User: The target is a cell-cycle regulation histidine triad (HIT) protein from Bacillota: MENECVFCKVEIDPSQSIILSNEYSLFLQLNDATEKGVPLEGAGIIVPKAHRKTVFDLTEDEWKSTYELLKEAKNWIDVHHQPNGYNIGWNAGETAGQHIFHAHMHILPRYDDEKYVGKGIRALFKQSDNRT

The starting design is a 70-residue minibinder: NLTRPQQISLIAEEIFERALERKFEEGLSDNEMYDVFFDAMKEEFGDEVSDEKILLFFTMLSVKYGLALQ

The two are predicted to dock like this:
């Protein structure tokens, strides 16, 4: 139900920060008041303001708004964190790893000096003991 | 001084880090890791943290730790 959706009530949720917004979308990060060495600085999500279940349910206006905000988010992250690259994408459906059914685009800045470059969570999957 | 929401976020991250470590040591699926995280959050906080908030923490910490898009 939309009243239970954490992405529908972002403005009143102290756990989330709205970093950027435009007409149909929000760029969100977990509100991290005490910093531990974070693996992917600047990481966050872009969500439509309306409750759409997956990326395939966005309207054309929401899709265009998302694309425009993605470019703004990249510029913001570039200024604040100077990443070397990005992984960007959507998980659509439970089998693809979607757990909250309010569409969200992942933005994962990547850094050449990561201790696990290409080696964050994915690097552990690529080690020989993760696969036989 | 940390507010209660800040304390919860800090502890949630610690719980997430332990669940992630266990995922890789034991070969847990993403769903099994979520279950480990959920159970630990319920043990720590009971009803103080709603199921929906636990899911939020898992989702946003997965983004922060590069687990999303796996």
């Amino acid at each position: 139900m939309e009243n239970e959706c954490v992405f529908c009530k972002v403005e009143i949720d102290p756990s989330q920060s709205i970093i950027l917004s435009n007409e149909y979308s929000l760029f969100l990060q977990l509100n991290d008041a005490t910093e531990k060495g974070v693996p992917l600085e600047g990481a966050g999500i872009i969500v439509p303001k309306a409750h759409r279940k997956t990326v395939f349910d966005l309207t054309e206006d929401e899709w265009k708004s998302t694309y425009e905000l993605l470019k703004e988010a990249k510029n913001w992250i570039d200024v604040h964190h100077q990443p070397n690259g990005y992984n960007i994408g959507w998980n659509a459906g439970e089998t693809a790893g979607q757990h909250i059914f309010h569409a969200h685009m992942h933005i994962l800045p990547r850094y050449d000096d990561e201790k696990y470059v290409g080696k964050g969570i994915r690097a552990l999957f690529k080690q020989s003991d993760n696969r036989t | 001084n940390l507010t209660r929401p800040q304390q919860i976020s800090l502890i949630a991250e610690e719980i997430f880090e332990r669940a992630l470590e266990r995922k890789f040591e034991e070969g847990l699926s993403d769903n099994e890791m979520y279950d480990v995280f959920f159970d630990a959050m319920k043990e720590e906080f009971g009803d103080e943290v709603s199921d929906e908030k636990i899911l939020l923490f898992f989702t946003m910490l997965s983004v922060k730790y590069g687990l999303a898009l796996q």

Where does it sit?

Model: Its third helix lies across a largely nonpolar surface that includes target Val6, Phe7, Leu30, Ile45 and Ile100. Its first helix meets the target loop around Ala33, and its tail reaches target His106. All structures and outcomes here come from computation rather than experiment.

User: The start is our incumbent, the best design so far. Its Leu61, in helix 3, rests against target Leu30. Estimate whether isoleucine in place of Leu61 improves, impairs or maintains binding.

Model: It likely maintains predicted binding, so the incumbent stays. Isoleucine also meets target Leu30, suggesting that either isomer can cover this patch.

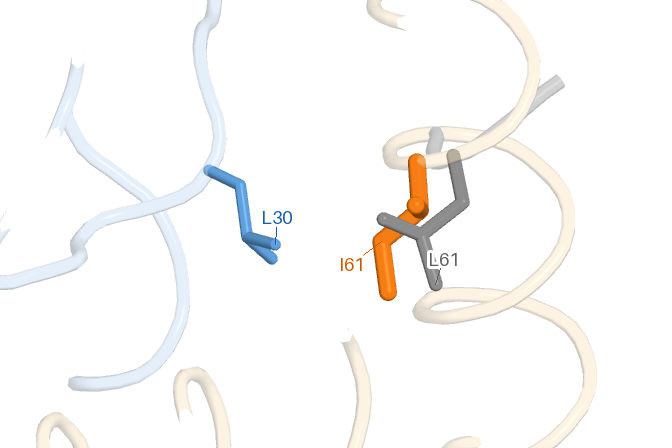
Isoleucine (orange) in place of Leu61 (gray), with target Leu30 (blue). Here and below, any dashes link polar atoms that lie close in one sampled model; only those that persist from model to model count as bonds in the text.

User: Leu69, in the binder's tail, lies along target Asn87 through Trp90 and His106. How should asparagine in place of Leu69 rank against the incumbent?

Model: Below it, by prediction. No reliable pose emerges, but a shorter, polar amide probably covers this surface less well.

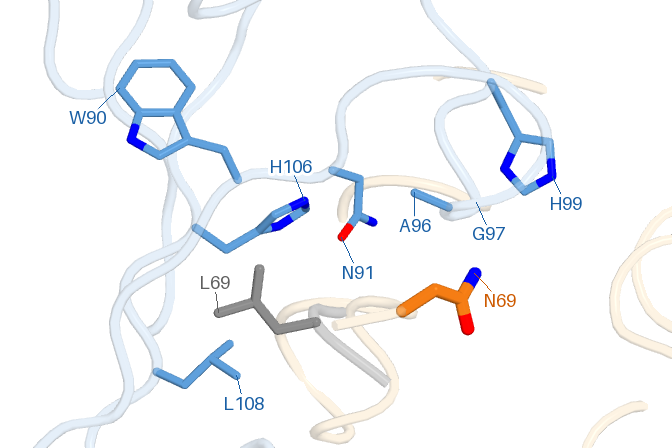
Asparagine in place of Leu69, near target Trp90, Asn91 and His106.

User: Binder Leu67, also in the tail, only grazes target Ile121. Briefly, how does valine in place of Leu67 fare?

Model: It is predicted to fare worse. Its placement is uncertain, and so faint an original contact does not explain the loss.

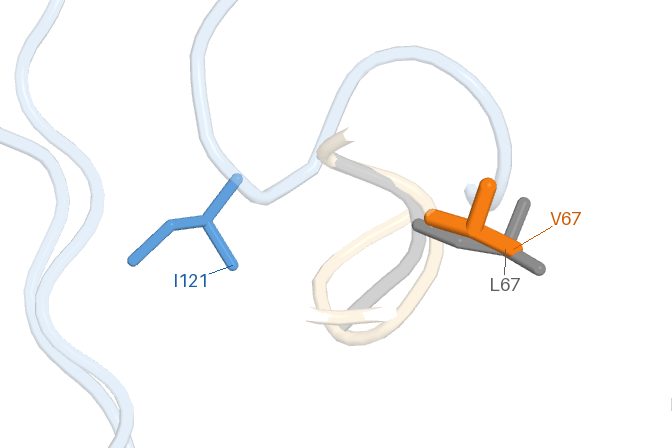
Valine in place of Leu67, with target Ile121.

User: Val63, in binder helix 3, nestles against target Ala43, Gly44, His106 and Leu108. Should I worry about arginine in place of Val63?

Model: Yes, binding is predicted to worsen greatly, with no dependable pose. A snug site suited to valine probably cannot hold a long, charged side chain.

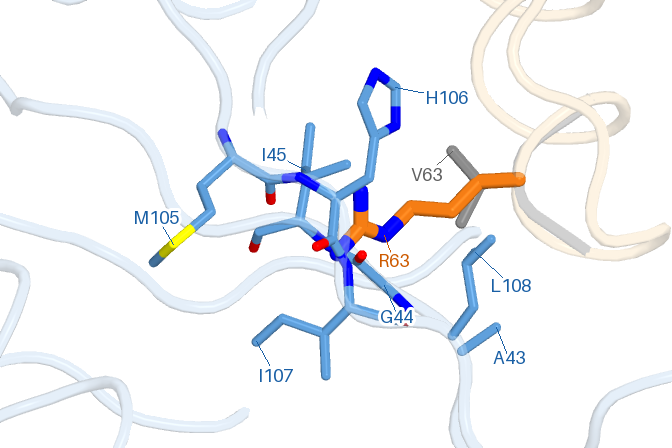
Arginine in place of Val63, overlaid on the earlier pose with target Ala43, Gly44, His106 and Leu108.

User: On the same helix, Lys53 forms a salt bridge with target Asp13 and a hydrogen bond to target Ser15. If built, would a variant with tyrosine in place of Lys53 beat the incumbent?

Model: Probably not; it is expected to fall short. Its pose is unresolved, but neutral tyrosine cannot keep the charge pair, which may explain the drop.

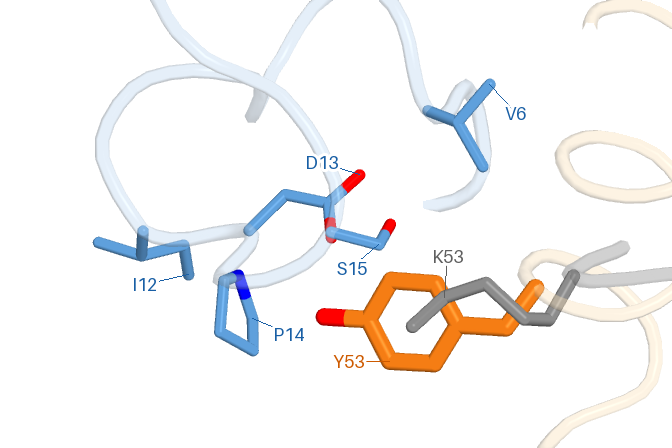
Tyrosine in place of Lys53, near target Asp13 and Ser15.

User: One turn along, binder Leu56 touches target Val6, Phe7 and Gln16. Estimate the effect of glutamine in place of Leu56.

Model: It likely impairs predicted binding severely. The variant has no trustworthy pose; burying an amide against two nonpolar side chains is plausibly costly.

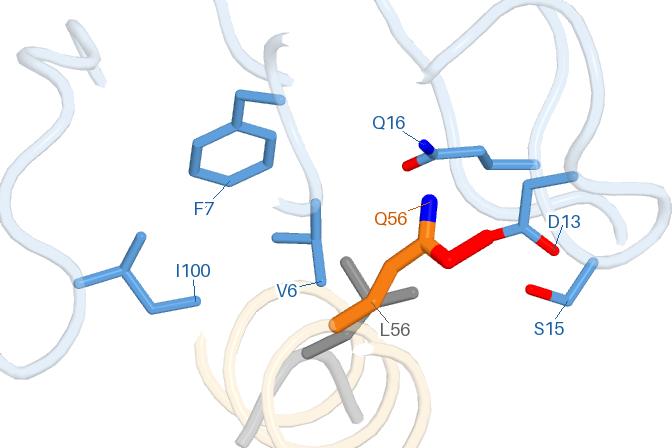
Glutamine in place of Leu56, with target Val6, Phe7 and Gln16.

User: Glu52, early in binder helix 3, sits against target Glu4, another negative charge. Where does arginine in place of Glu52 rank?

Model: Far below the incumbent in the predictions, with no settled pose. Reversing the charge might seem to relieve repulsion, so the contacts leave this result unexplained.

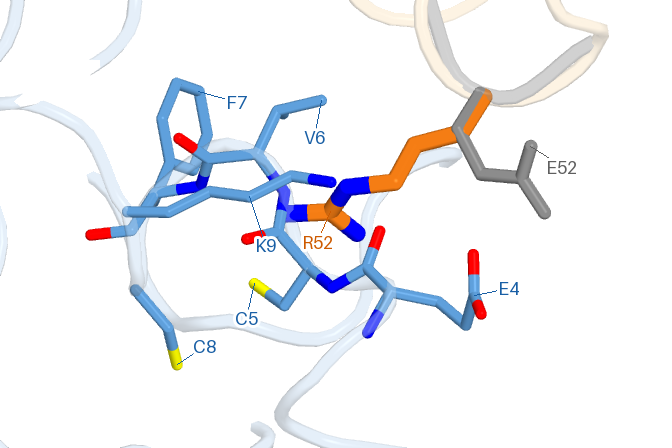
Arginine in place of Glu52, overlaid on the earlier pose with target Glu4, Cys5 and Val6.

User: Ser9, in binder helix 1, makes no consistent contact with the target. How does glutamine in place of Ser9 fare?

Model: It is predicted to fare far better and becomes the incumbent. Gln9 lies against target Leu30 and Ala33 and hydrogen-bonds to the backbone of target Asn31. Its length probably spans a gap that serine cannot. Hydrogen bonds also appear from binder Asn31 to target His99, and from binder Lys64 to the backbone of target Leu30.

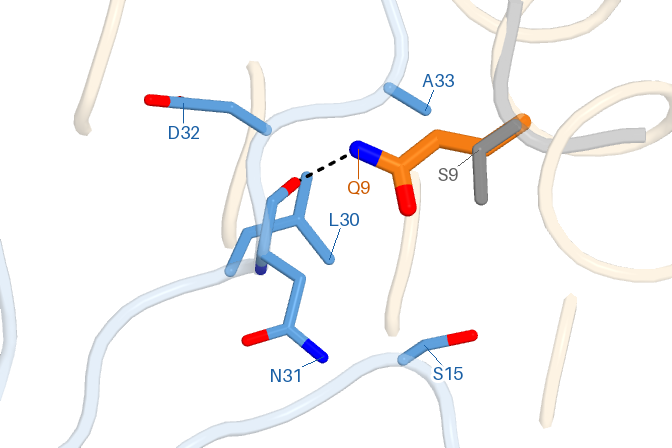
Glutamine in place of Ser9, with target Leu30, Asn31 and Ala33.

User: Tyr34, in binder helix 2, leans on target His99. I'm worried phenylalanine in place of Tyr34 might wreck binding. Should I be?

Model: No, it is expected to enhance binding, and the mutation is kept. The ring still meets target His99, while binder Met60 picks up target Leu28. The hydroxyl may have carried a burial cost with little return.

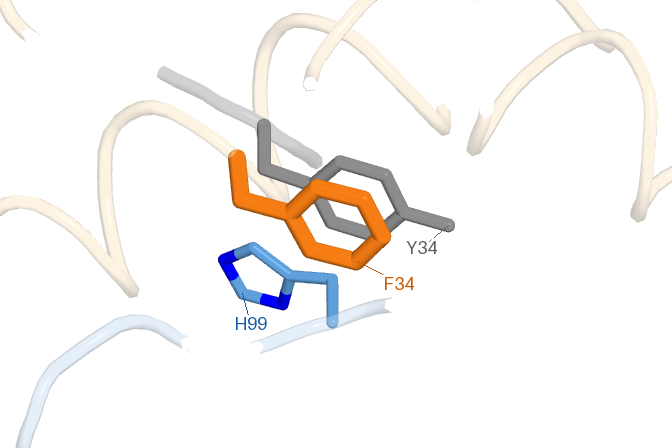
Phenylalanine in place of Tyr34, with target His99.

User: Back to binder Leu56, against target Val6, Phe7 and Gln16. Would phenylalanine in place of Leu56 beat the incumbent?

Model: Probably not; it is predicted to fall short. The ring keeps those neighbours and adds target Ser15 and Leu30, but binder Met60 loses target Leu28, and binder Lys64 loses its hydrogen bond to target Leu30. Extra bulk may shift the helix. Together with the glutamine trial here, this suggests that both size and nonpolarity matter.

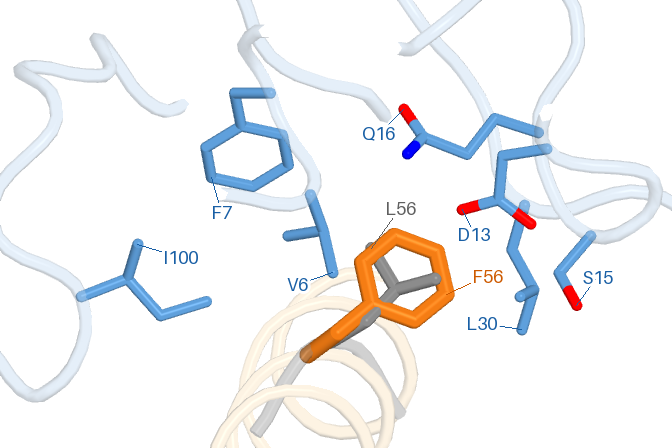
Phenylalanine in place of Leu56, with target Val6, Phe7, Ser15, Gln16 and Leu30.

User: Glu17, in binder helix 1, just brushes target Lys36. Estimate what arginine in place of Glu17 does.

Model: It sharply impairs modelled binding. Arg17 finds no lasting partner, and binder Lys64 loses its hold on target Leu30. A positive charge near target Lys36 may turn attraction into repulsion.

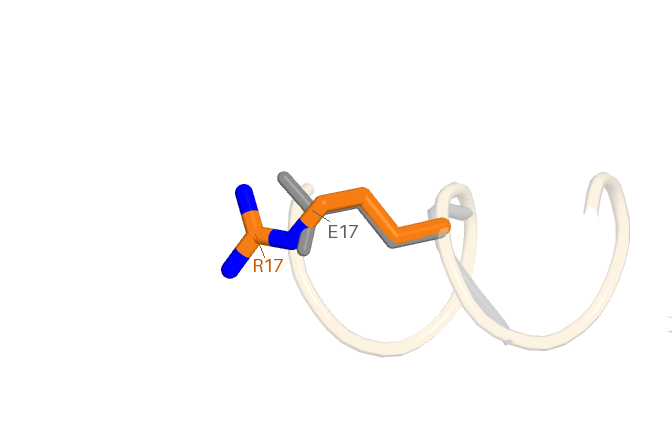
Arginine in place of Glu17, with the old binder overlaid on the new pose and no target residue close enough to draw.

User: In the binder's tail, Ala68 touches target His106, and its backbone hydrogen-bonds to that residue and target Asn91. How should asparagine in place of Ala68 rank?

Model: Far below the incumbent, as computed. Asn68 still touches target His106, but those backbone bonds disappear, and binder Leu20 and Phe24 lose target Ile121 and Phe125, respectively. A small side chain probably lets the tail settle close enough to bond.

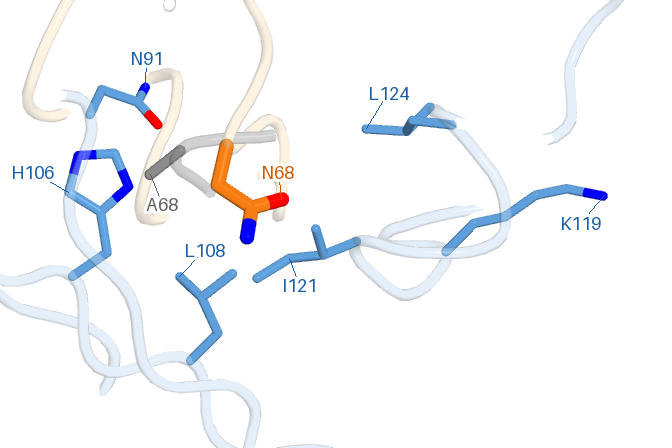
Asparagine in place of Ala68, with target Asn91, His106 and Ile121.

User: Leu55, in binder helix 3, contacts target Ile100. How does alanine in place of Leu55 fare?

Model: It fares better in the predictions and is carried forward. Alanine still reaches target Ile100, and binder Glu52 no longer has its charge close to target Glu4. Less bulk may let the helix seat more comfortably.

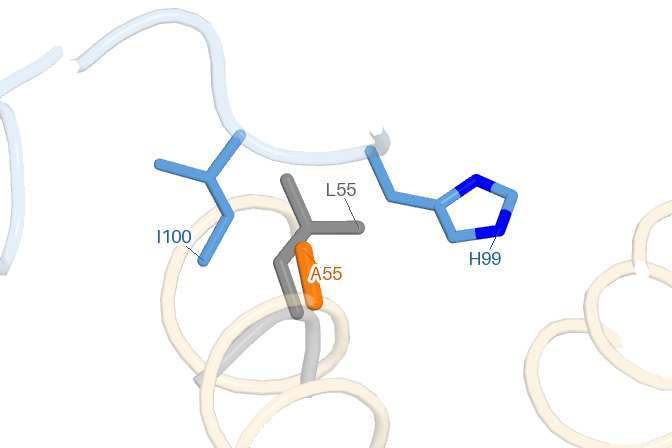
Alanine in place of Leu55, with target His99 and Ile100.

User: Binder Phe34 rests on target His99. Is serine in place of Phe34 cause for worry?

Model: Yes, binding is predicted to worsen. Serine touches target His99 and even hydrogen-bonds to it, while binder Glu52 again nears target Glu4. Since phenylalanine outranks both tyrosine and serine, a wholly nonpolar ring seems more useful here than a hydroxyl.

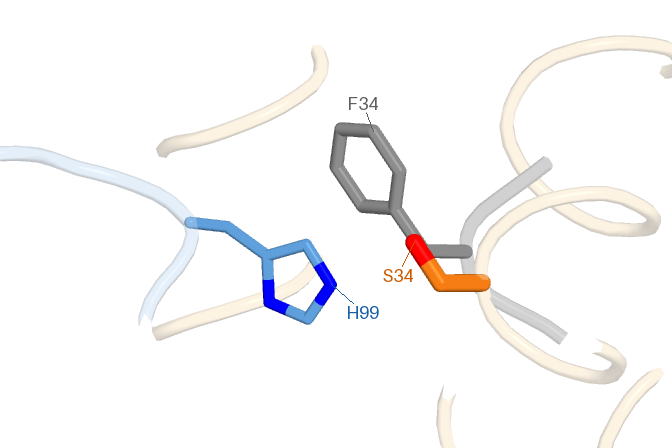
Serine in place of Phe34, with target His99.

User: Leu2, in the binder's opening loop, now lightly touches target Ala33. Would valine in place of Leu2 beat the incumbent?

Model: Probably not; its computed ranking is lower. Val2 has no stable contact, although binder Leu10 gains one with target Ala33. Shorter reach may matter, but the evidence is thin.

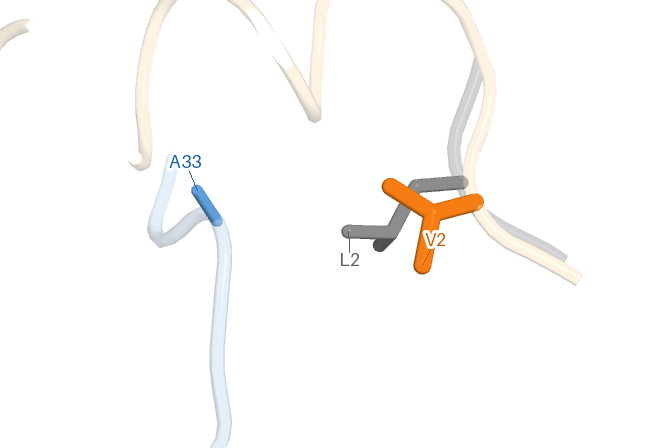
Valine in place of Leu2, with target Ala33.

User: Asp30, in binder helix 2, hydrogen-bonds to target His99. Estimate the effect of tyrosine in place of Asp30.

Model: It likely improves predicted binding and becomes the incumbent. Tyr30 lies against target Gly97 and His99, binder Asn31 hydrogen-bonds to that histidine, and binder Glu52 gains target Cys5 and Val6. The ring probably covers more of the loop while its neighbour supplies the polar bond.

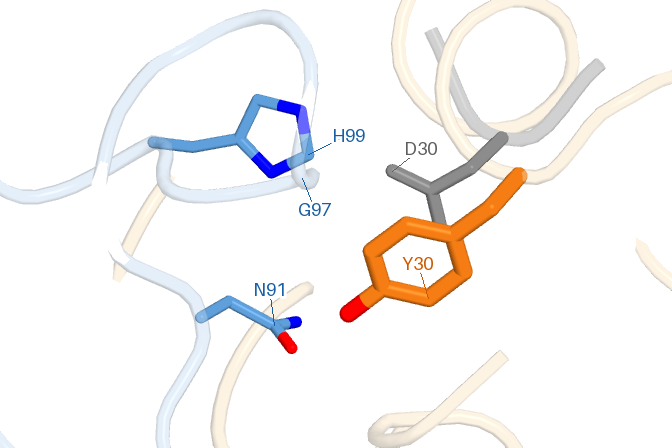
Tyrosine in place of Asp30, with target Asn91, Gly97 and His99.

User: Which design ranks highest overall?

Model: The one carrying Gln9, Tyr30, Phe34 and Ala55, predicted to rank far above the start with a confidently modelled interface: NLTRPQQIQLIAEEIFERALERKFEEGLSYNEMFDVFFDAMKEEFGDEVSDEKIALFFTMLSVKYGLALQ

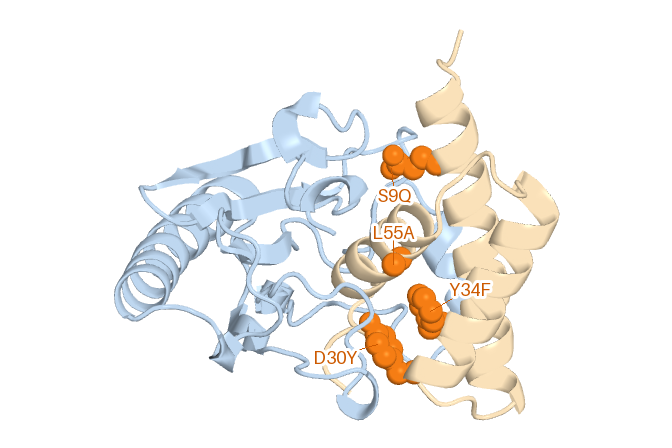
The whole complex, with the target pale blue, the binder pale orange and side chains that differ from the start as orange spheres.

User: What does this target want from a binder?

Model: The predictions favor a closely fitted nonpolar face on binder helix 3: alanine at 55, leucine at 56, valine at 63, and leucine or isoleucine at 61. Binder Lys53 pairs with target Asp13. Binder Met60 and Lys64, the latter paired with target Asp32, also look central, though no trial varies them.

Around that core, they favor binder Gln9 reaching the target backbone, and aromatic Tyr30 and Phe34 beside target His99. They also favor keeping binder Glu17, which pairs with target Lys36 in the final model, along with Glu52, a small Ala68 and leucines at 2, 67 and 69.

On the binder, they disfavor arginine at 17, 52 or 63, amides at 56, 68 or 69, aromatic rings at 53 or 56, serine at 34, and valine at 2 or 67. Fit appears to matter most, since a side chain can gain contacts while the design as a whole ranks lower.